# Designing a nanobody against a tRNA-binding domain-containing protein

A lysine side chain presents two surfaces to a binding partner: a charged tip that needs water or a polar group, and a hydrocarbon stem that can be buried. The site on this target, a tRNA-binding domain-containing protein, places a lysine-rich loop near exposed backbone and small hydrophobic patches, so a binder must accommodate charged, polar and nonpolar groups together.

Target sequence: MVSYEDFSKIDIRVGRVVEVEDFPKAKKPAFKLKIDFGPELGVKTSSVQAVGPHTKEELQGTLVCCVTNFPPKKVADFESEVLTLGFRNNSGIGWVLIAPIKDSIDLGSKLA

Starting nanobody (VHH) sequence: QLQLVESGGGLVQAGGSLRLSCTASGRADEMGWFRQGPGKEREFVALINLERGSTYYADSVKGRFTISRDNAKNTLYLQMNSLKSEDTAVYYCAAFEDTPELQEYTEYWGKGTRVTVSS

Residues are numbered sequentially along each chain, not by an antibody scheme. The structures and the effect of every mutation are computed predictions rather than measurements. Each round mutates the incumbent, the best design so far.

Round 1. The mutation S54→K falls in the binder's second complementarity-determining region (CDR2), where serine hydrogen-bonds to the backbone of target S91 and lies against S91 and I93. Predicted binding is reduced, and the starting design stays. Lysine touches target S91 and G92 but loses the hydrogen bond and the I93 contact, apparently without gaining enough in return.

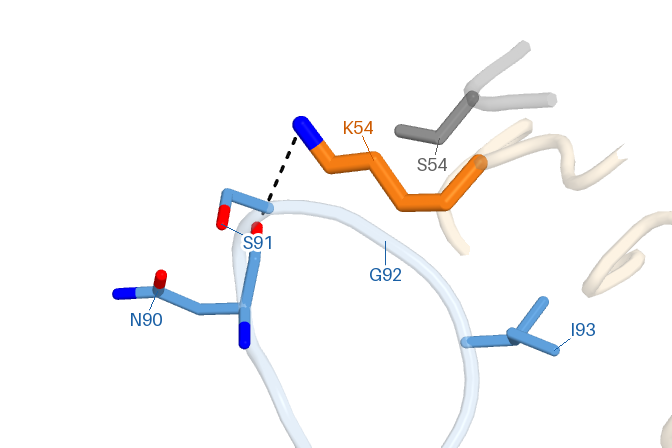
Binder S54→K with target N90, S91, G92 and I93, showing the old side chain in gray, the new in orange and the target residues in blue. In every panel, a dashed line is a polar contact in that particular model; only those that persist from model to model count as bonds in the text.

Round 2. Four mutations come together: S54→A, Y56→H, D98→K and Y105→T. Near S54 and its backbone hydrogen bond, binder Y56 covers target V51, G52 and I93; in CDR3, D98 forms a salt bridge with target R88, and Y105 rests on target K27 and K28. The variant scores far below the incumbent and is dropped. It cannot be placed reliably on the target, perhaps because several contacts are disturbed at once, and no single mutation can be blamed.

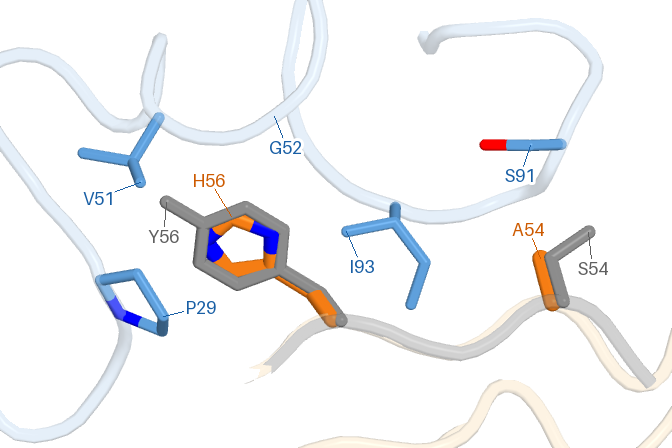
Binder Y56→H and S54→A with target P29, V51, G52, S91 and I93.

Round 3. In CDR1, E30→I replaces a glutamate that forms a salt bridge with target K28. Predicted binding is greatly reduced, so E30 stays. No dependable binding geometry emerges. Isoleucine can neither balance a charge nor accept a hydrogen bond with its side chain, which suggests that the tip of target K28 needs a polar partner here.

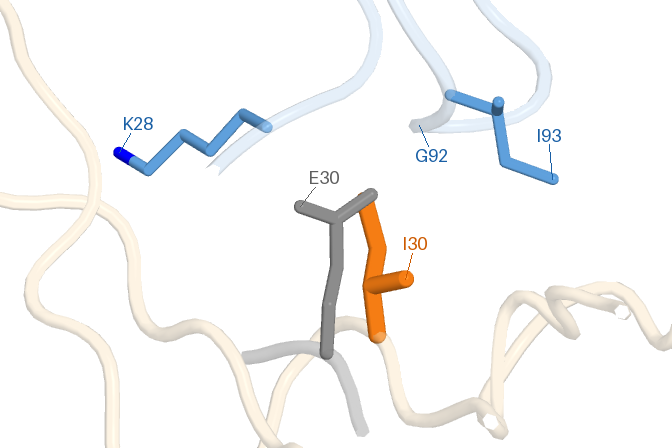
Binder E30→I with target K28, G92 and I93.

Round 4. This round combines Y56→S, L102→I, Q103→L and Y105→N. The two binder tyrosines cover the target's I93 patch and lysine loop, while L102 only grazes target L83. Binder Q103 hydrogen-bonds through its backbone to target Q49, bonds to the backbone of target T84 and leans on target W95. The variant scores far below the incumbent and is discarded. Its placement is uncertain; the loss of two aromatic rings is a plausible cause, but the four effects cannot be separated.

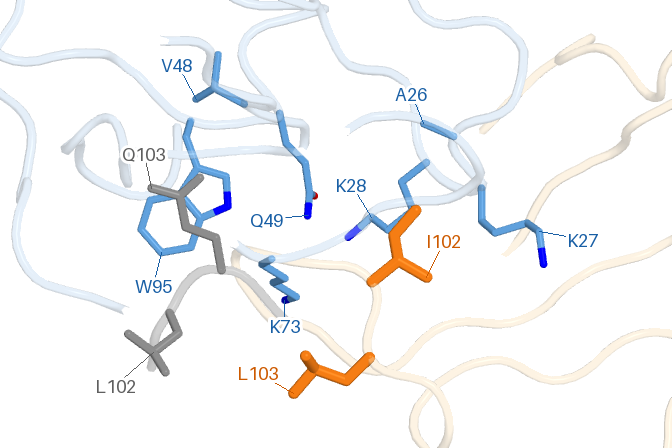
Binder Q103→L and L102→I, overlaid on the earlier design's pose, with target residues including V48, Q49, K73 and W95.

Round 5. With S54→Y, a large ring replaces the serine that touches target S91 and I93. Predicted binding is essentially unchanged, and serine is kept. Tyrosine lies along target N90, S91 and G92 and hydrogen-bonds to the N90 backbone, while binder E41 loses its contacts with target K25, and binder N49 its packing against target G92. The replacement hydrogen bond may explain why tyrosine is tolerated where lysine is not.

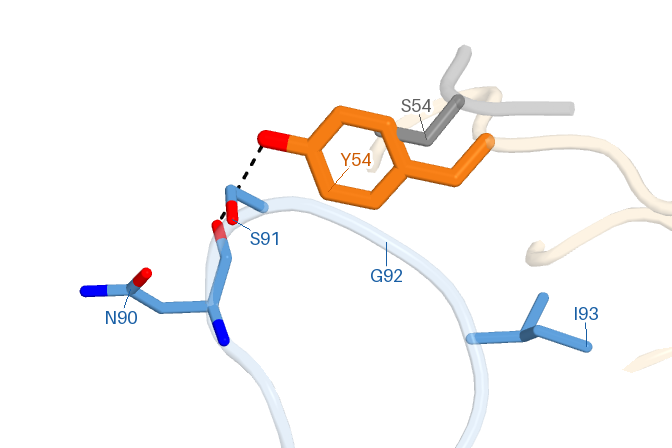
Binder S54→Y with target N90, S91, G92 and I93.

Round 6. Near the end of CDR3, E107→D shortens an acidic side chain that lies against target K27 and forms a salt bridge with it. Predicted binding is greatly improved, and the variant becomes the incumbent. Aspartate makes the same kinds of contact, so these alone do not explain the gain. One possibility is that a shorter side chain gives up less freedom on binding.

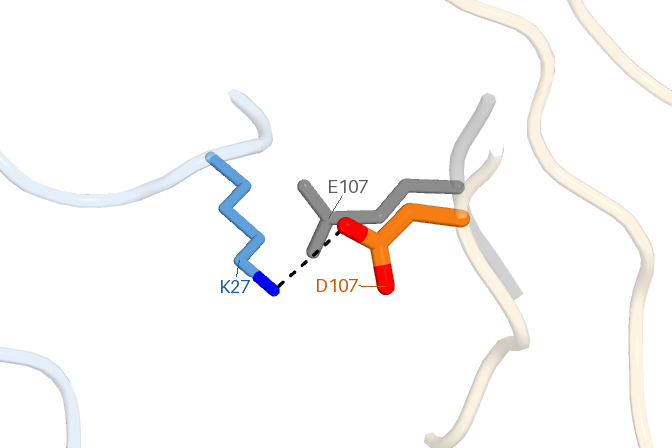
Binder E107→D with target K27.

Round 7. The mutation Y105→K replaces a ring that now contacts target K27, K28 and Q49, with a hydrogen bond to the K28 backbone. The variant scores far below the incumbent, which keeps its tyrosine. No reliable complex is predicted. Probably the lost ring matters, and a positive charge beside two target lysines may add repulsion.

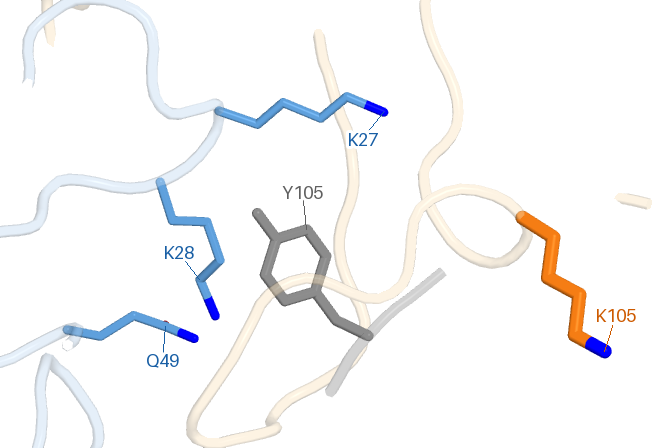
Binder Y105→K, overlaid on the earlier design's pose, with target K27, K28 and Q49.

Round 8. At the start of CDR3, F96→Y adds a hydroxyl to a ring resting on target K28. Predicted binding is improved, and Y96 is carried forward. Tyrosine contacts both target K27 and K28 and hydrogen-bonds to the K27 backbone. Elsewhere, binder L47 meets target I93, binder L102 meets target F70, and binder D98 gains a salt bridge with target K28. The likely advantage is a new polar anchor that sacrifices none of the aromatic packing.

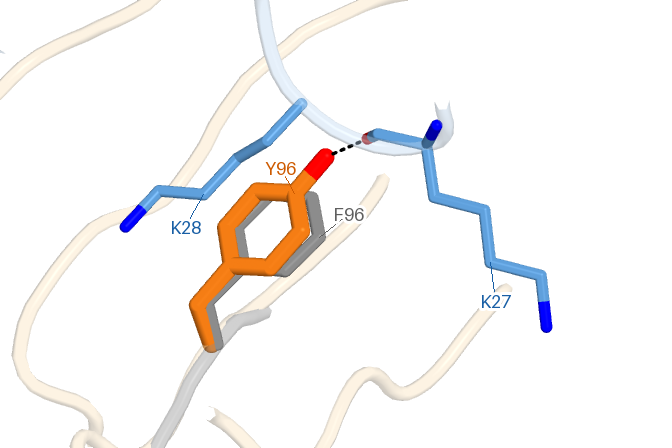
Binder F96→Y with target K27 and K28.

Round 9. The mutations are R52→K, E97→Q, L102→P and E104→G. Binder R52 touches target N90 and S91 and hydrogen-bonds to the N90 backbone, E97 has no persistent partner, L102 contacts target F70 and L83, and E104 pairs with target K73. The variant scores above the incumbent, and all four mutations are adopted. Lysine preserves arginine's contacts, proline retains target L83, and neither Q97 nor G104 steadily touches the target. The L47 contact and D98 salt bridge gained in round 8 disappear. These contacts do not explain the improvement; a change in CDR3 shape or overall charge might, but no mutation can be credited alone.

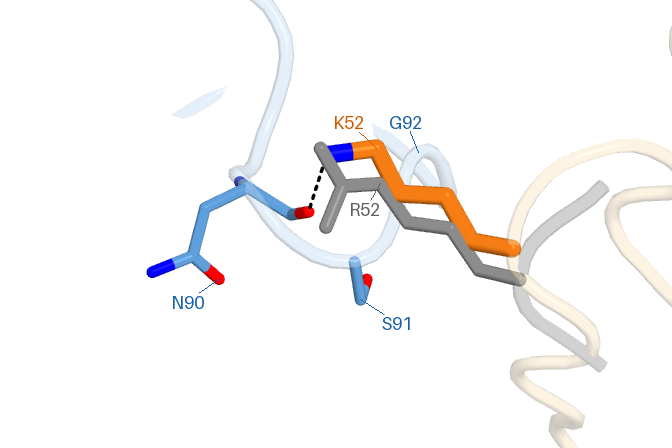
Binder R52→K with target N90, S91 and G92.

Round 10. At the edge of CDR2, T55→E puts a charge where threonine only brushes target I93. Predicted binding is about unchanged, and the incumbent stands. Glutamate is just as marginal a contact, presumably too peripheral to matter.

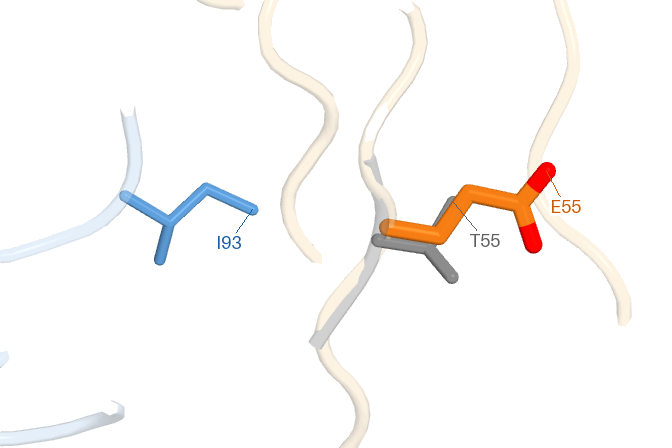
Binder T55→E with target I93.

Round 11. The mutation Y105→F removes the hydroxyl from a ring that, in this incumbent, lies against target K28 and Q49. The variant scores about level and is not adopted. Phenylalanine keeps both contacts and also reaches target K27, suggesting that the ring does most of the work at this position.

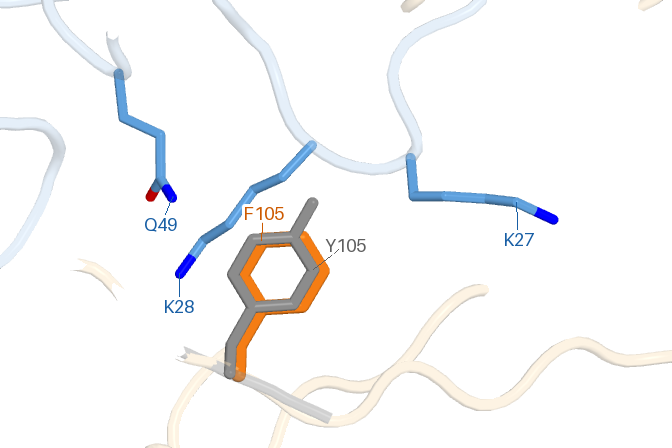
Binder Y105→F with target K27, K28 and Q49.

Round 12. Here T55→D, Y56→N, Y96→L and Q103→R are made together. Binder T55 skims target I93, Y56 covers the patch around it, Y96 holds target K27 and K28, and Q103 engages target Q49, T84 and W95. Predicted binding is greatly reduced, and the set is rejected. The variant has no well-defined position on the target. Three well-connected residues change at once, and any or all could be responsible.

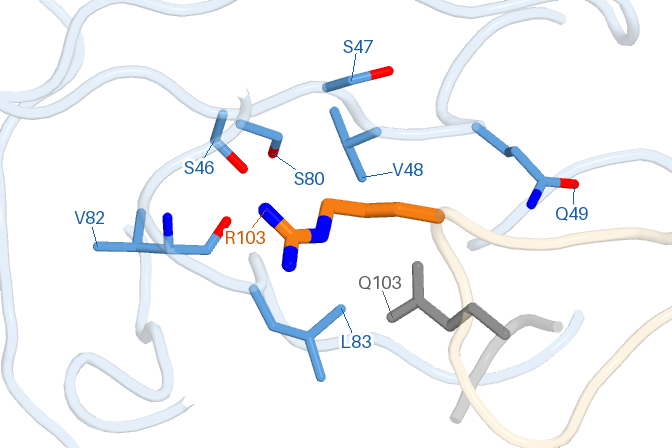
Binder Q103→R, overlaid on the earlier design's pose, with target residues including V48, Q49, V82 and L83.

Round 13. The single mutation Y96→Q exchanges for an amide the ring that contacts target K27 and K28 and bonds to the K27 backbone. This variant scores far below the incumbent, so Y96 remains. No trustworthy arrangement is predicted. Since phenylalanine supports a complex and glutamine does not, hydrogen-bonding ability seems useful here only in addition to a ring.

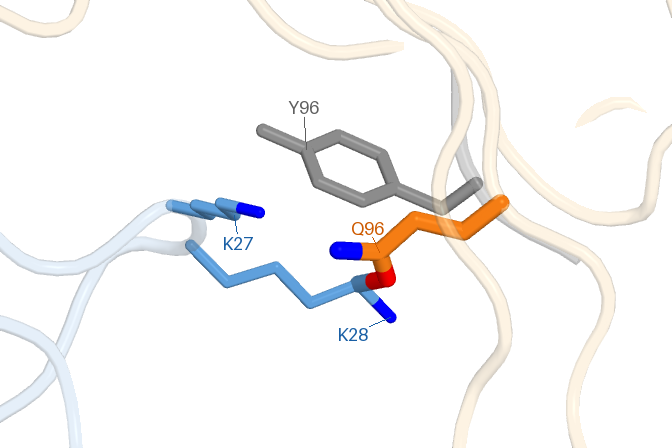
Binder Y96→Q with target K27 and K28.

Round 14. This round joins E30→Q, N49→S, S54→Y and Y56→Q. Binder E30 pairs with target K28, N49 and S54 hydrogen-bond to the backbones of target G92 and S91 respectively, and Y56 covers target V51, G52 and I93. Predicted binding is reduced, leaving the incumbent in place. Binder Q30 offers target K28 a hydrogen bond instead of a salt bridge, S49 bonds to the target S91 backbone, Y54 merely touches that serine, and Q56 misses target V51. Gains elsewhere, including a salt bridge from binder D98 to target K28, apparently do not compensate. Weaker charge pairing at position 30 and thinner packing may both contribute, though neither is isolated.

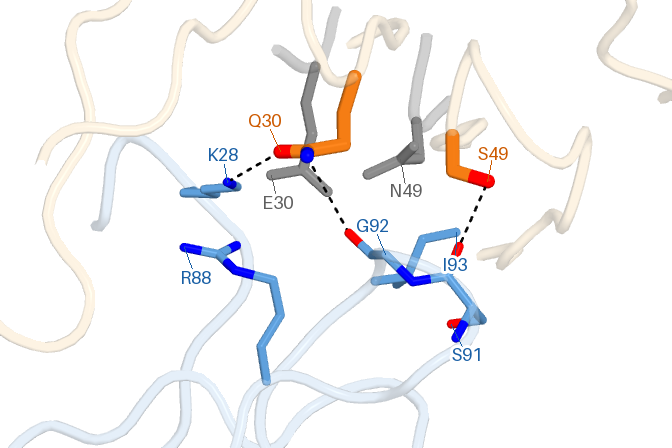
Binder N49→S and E30→Q with target K28, R88, S91, G92 and I93.

Round 15. With T55→V, a methyl replaces the hydroxyl of the threonine at the fringe of target I93. The variant scores about the same as the incumbent, and threonine stays. Valine scarcely reaches the target either, which supports the view that this position contributes little.

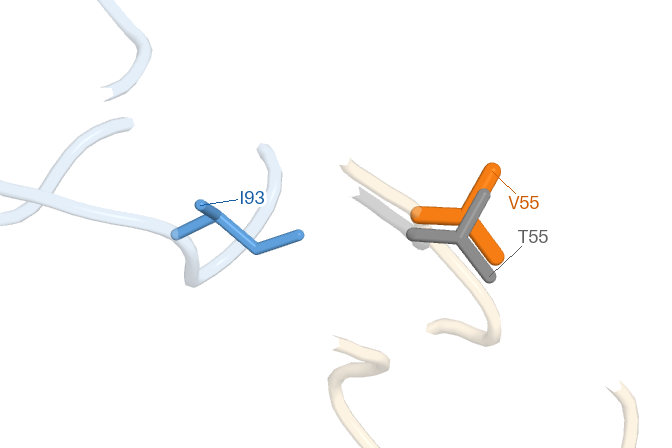
Binder T55→V with target I93.

Round 16. The mutation Y105→W enlarges the ring lying against target K28 and Q49. Predicted binding is effectively unchanged, so tyrosine is retained. Tryptophan keeps those contacts and adds target K27, while binder P102 loses target L83. All three aromatic residues perform alike, implying that a flat surface matters more than its exact size.

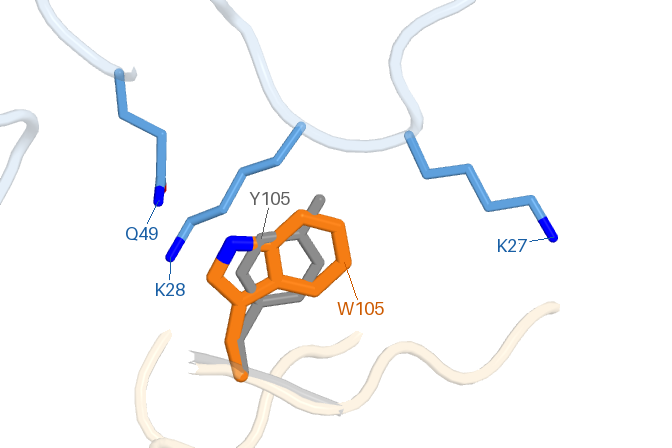
Binder Y105→W with target K27, K28 and Q49.

Round 17. In CDR3, Q103→F replaces the glutamine that hydrogen-bonds to target Q49 and T84 and rests on target W95. The variant scores about level with the incumbent and is not carried forward. Phenylalanine keeps the bond from its own backbone to target Q49 and nestles against target L83, L85 and W95. The T84 bond is lost, as are binder N49's bond to target G92 and binder P102's contact with target L83. New hydrophobic packing may roughly offset these losses.

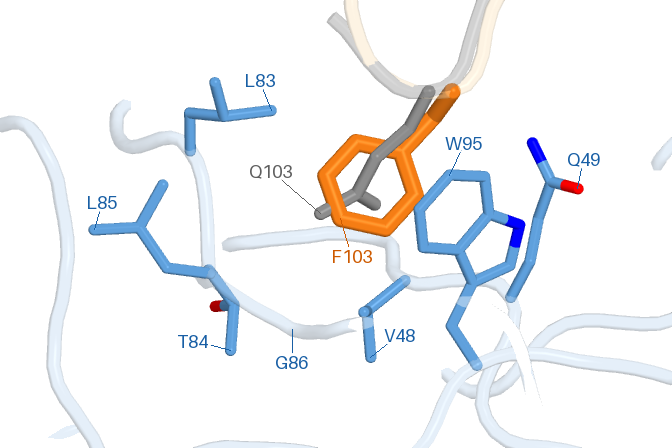
Binder Q103→F with target residues including Q49, L83, T84, L85 and W95.

The best design is the incumbent from round 9, which carries R52→K, F96→Y, E97→Q, L102→P, E104→G and E107→D. Its predicted binding is greatly improved over the start, and its interface is modelled with confidence.

Final sequence: QLQLVESGGGLVQAGGSLRLSCTASGRADEMGWFRQGPGKEREFVALINLEKGSTYYADSVKGRFTISRDNAKNTLYLQMNSLKSEDTAVYYCAAYQDTPEPQGYTDYWGKGTRVTVSS

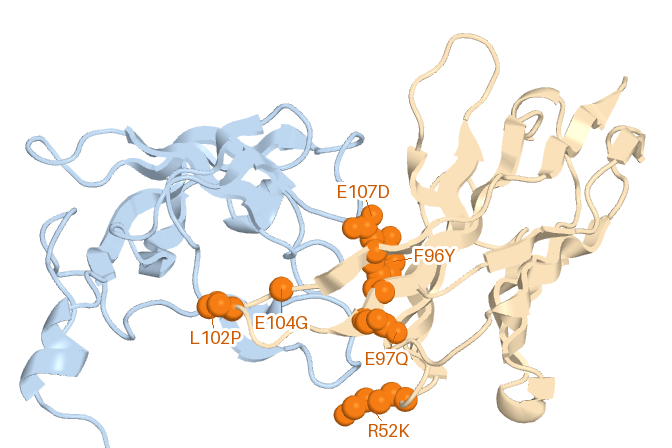
The final complex, with the target in pale blue, the binder in pale orange and side chains that differ from the start as orange spheres.

The predictions favor a binder that meets both surfaces of target K27 and K28, using acids near the charges and aromatic rings along the stems. That means glutamate at binder position 30 and aspartate rather than glutamate at 107, although the final model shows D107 against K27 without a salt bridge. Tyrosine is preferred at 96, where it also bonds to the target backbone, while tyrosine, phenylalanine or tryptophan serves at 105.

Around this core, the favored design keeps binder Y56 over target V51, G52 and I93, and binder D98 paired with target R88, though both are tested only in combinations. Polar residues at binder positions 49, 52 and 54 hydrogen-bond to the target backbone from N90 to G92. Binder position 103 accepts glutamine or phenylalanine against target W95, and position 55 tolerates acidic or nonpolar replacements. The predictions disfavor lysine at binder position 54 or 105, isoleucine at 30, and changes that strip the aromatic rings from the interface, most clearly at 96 and 105.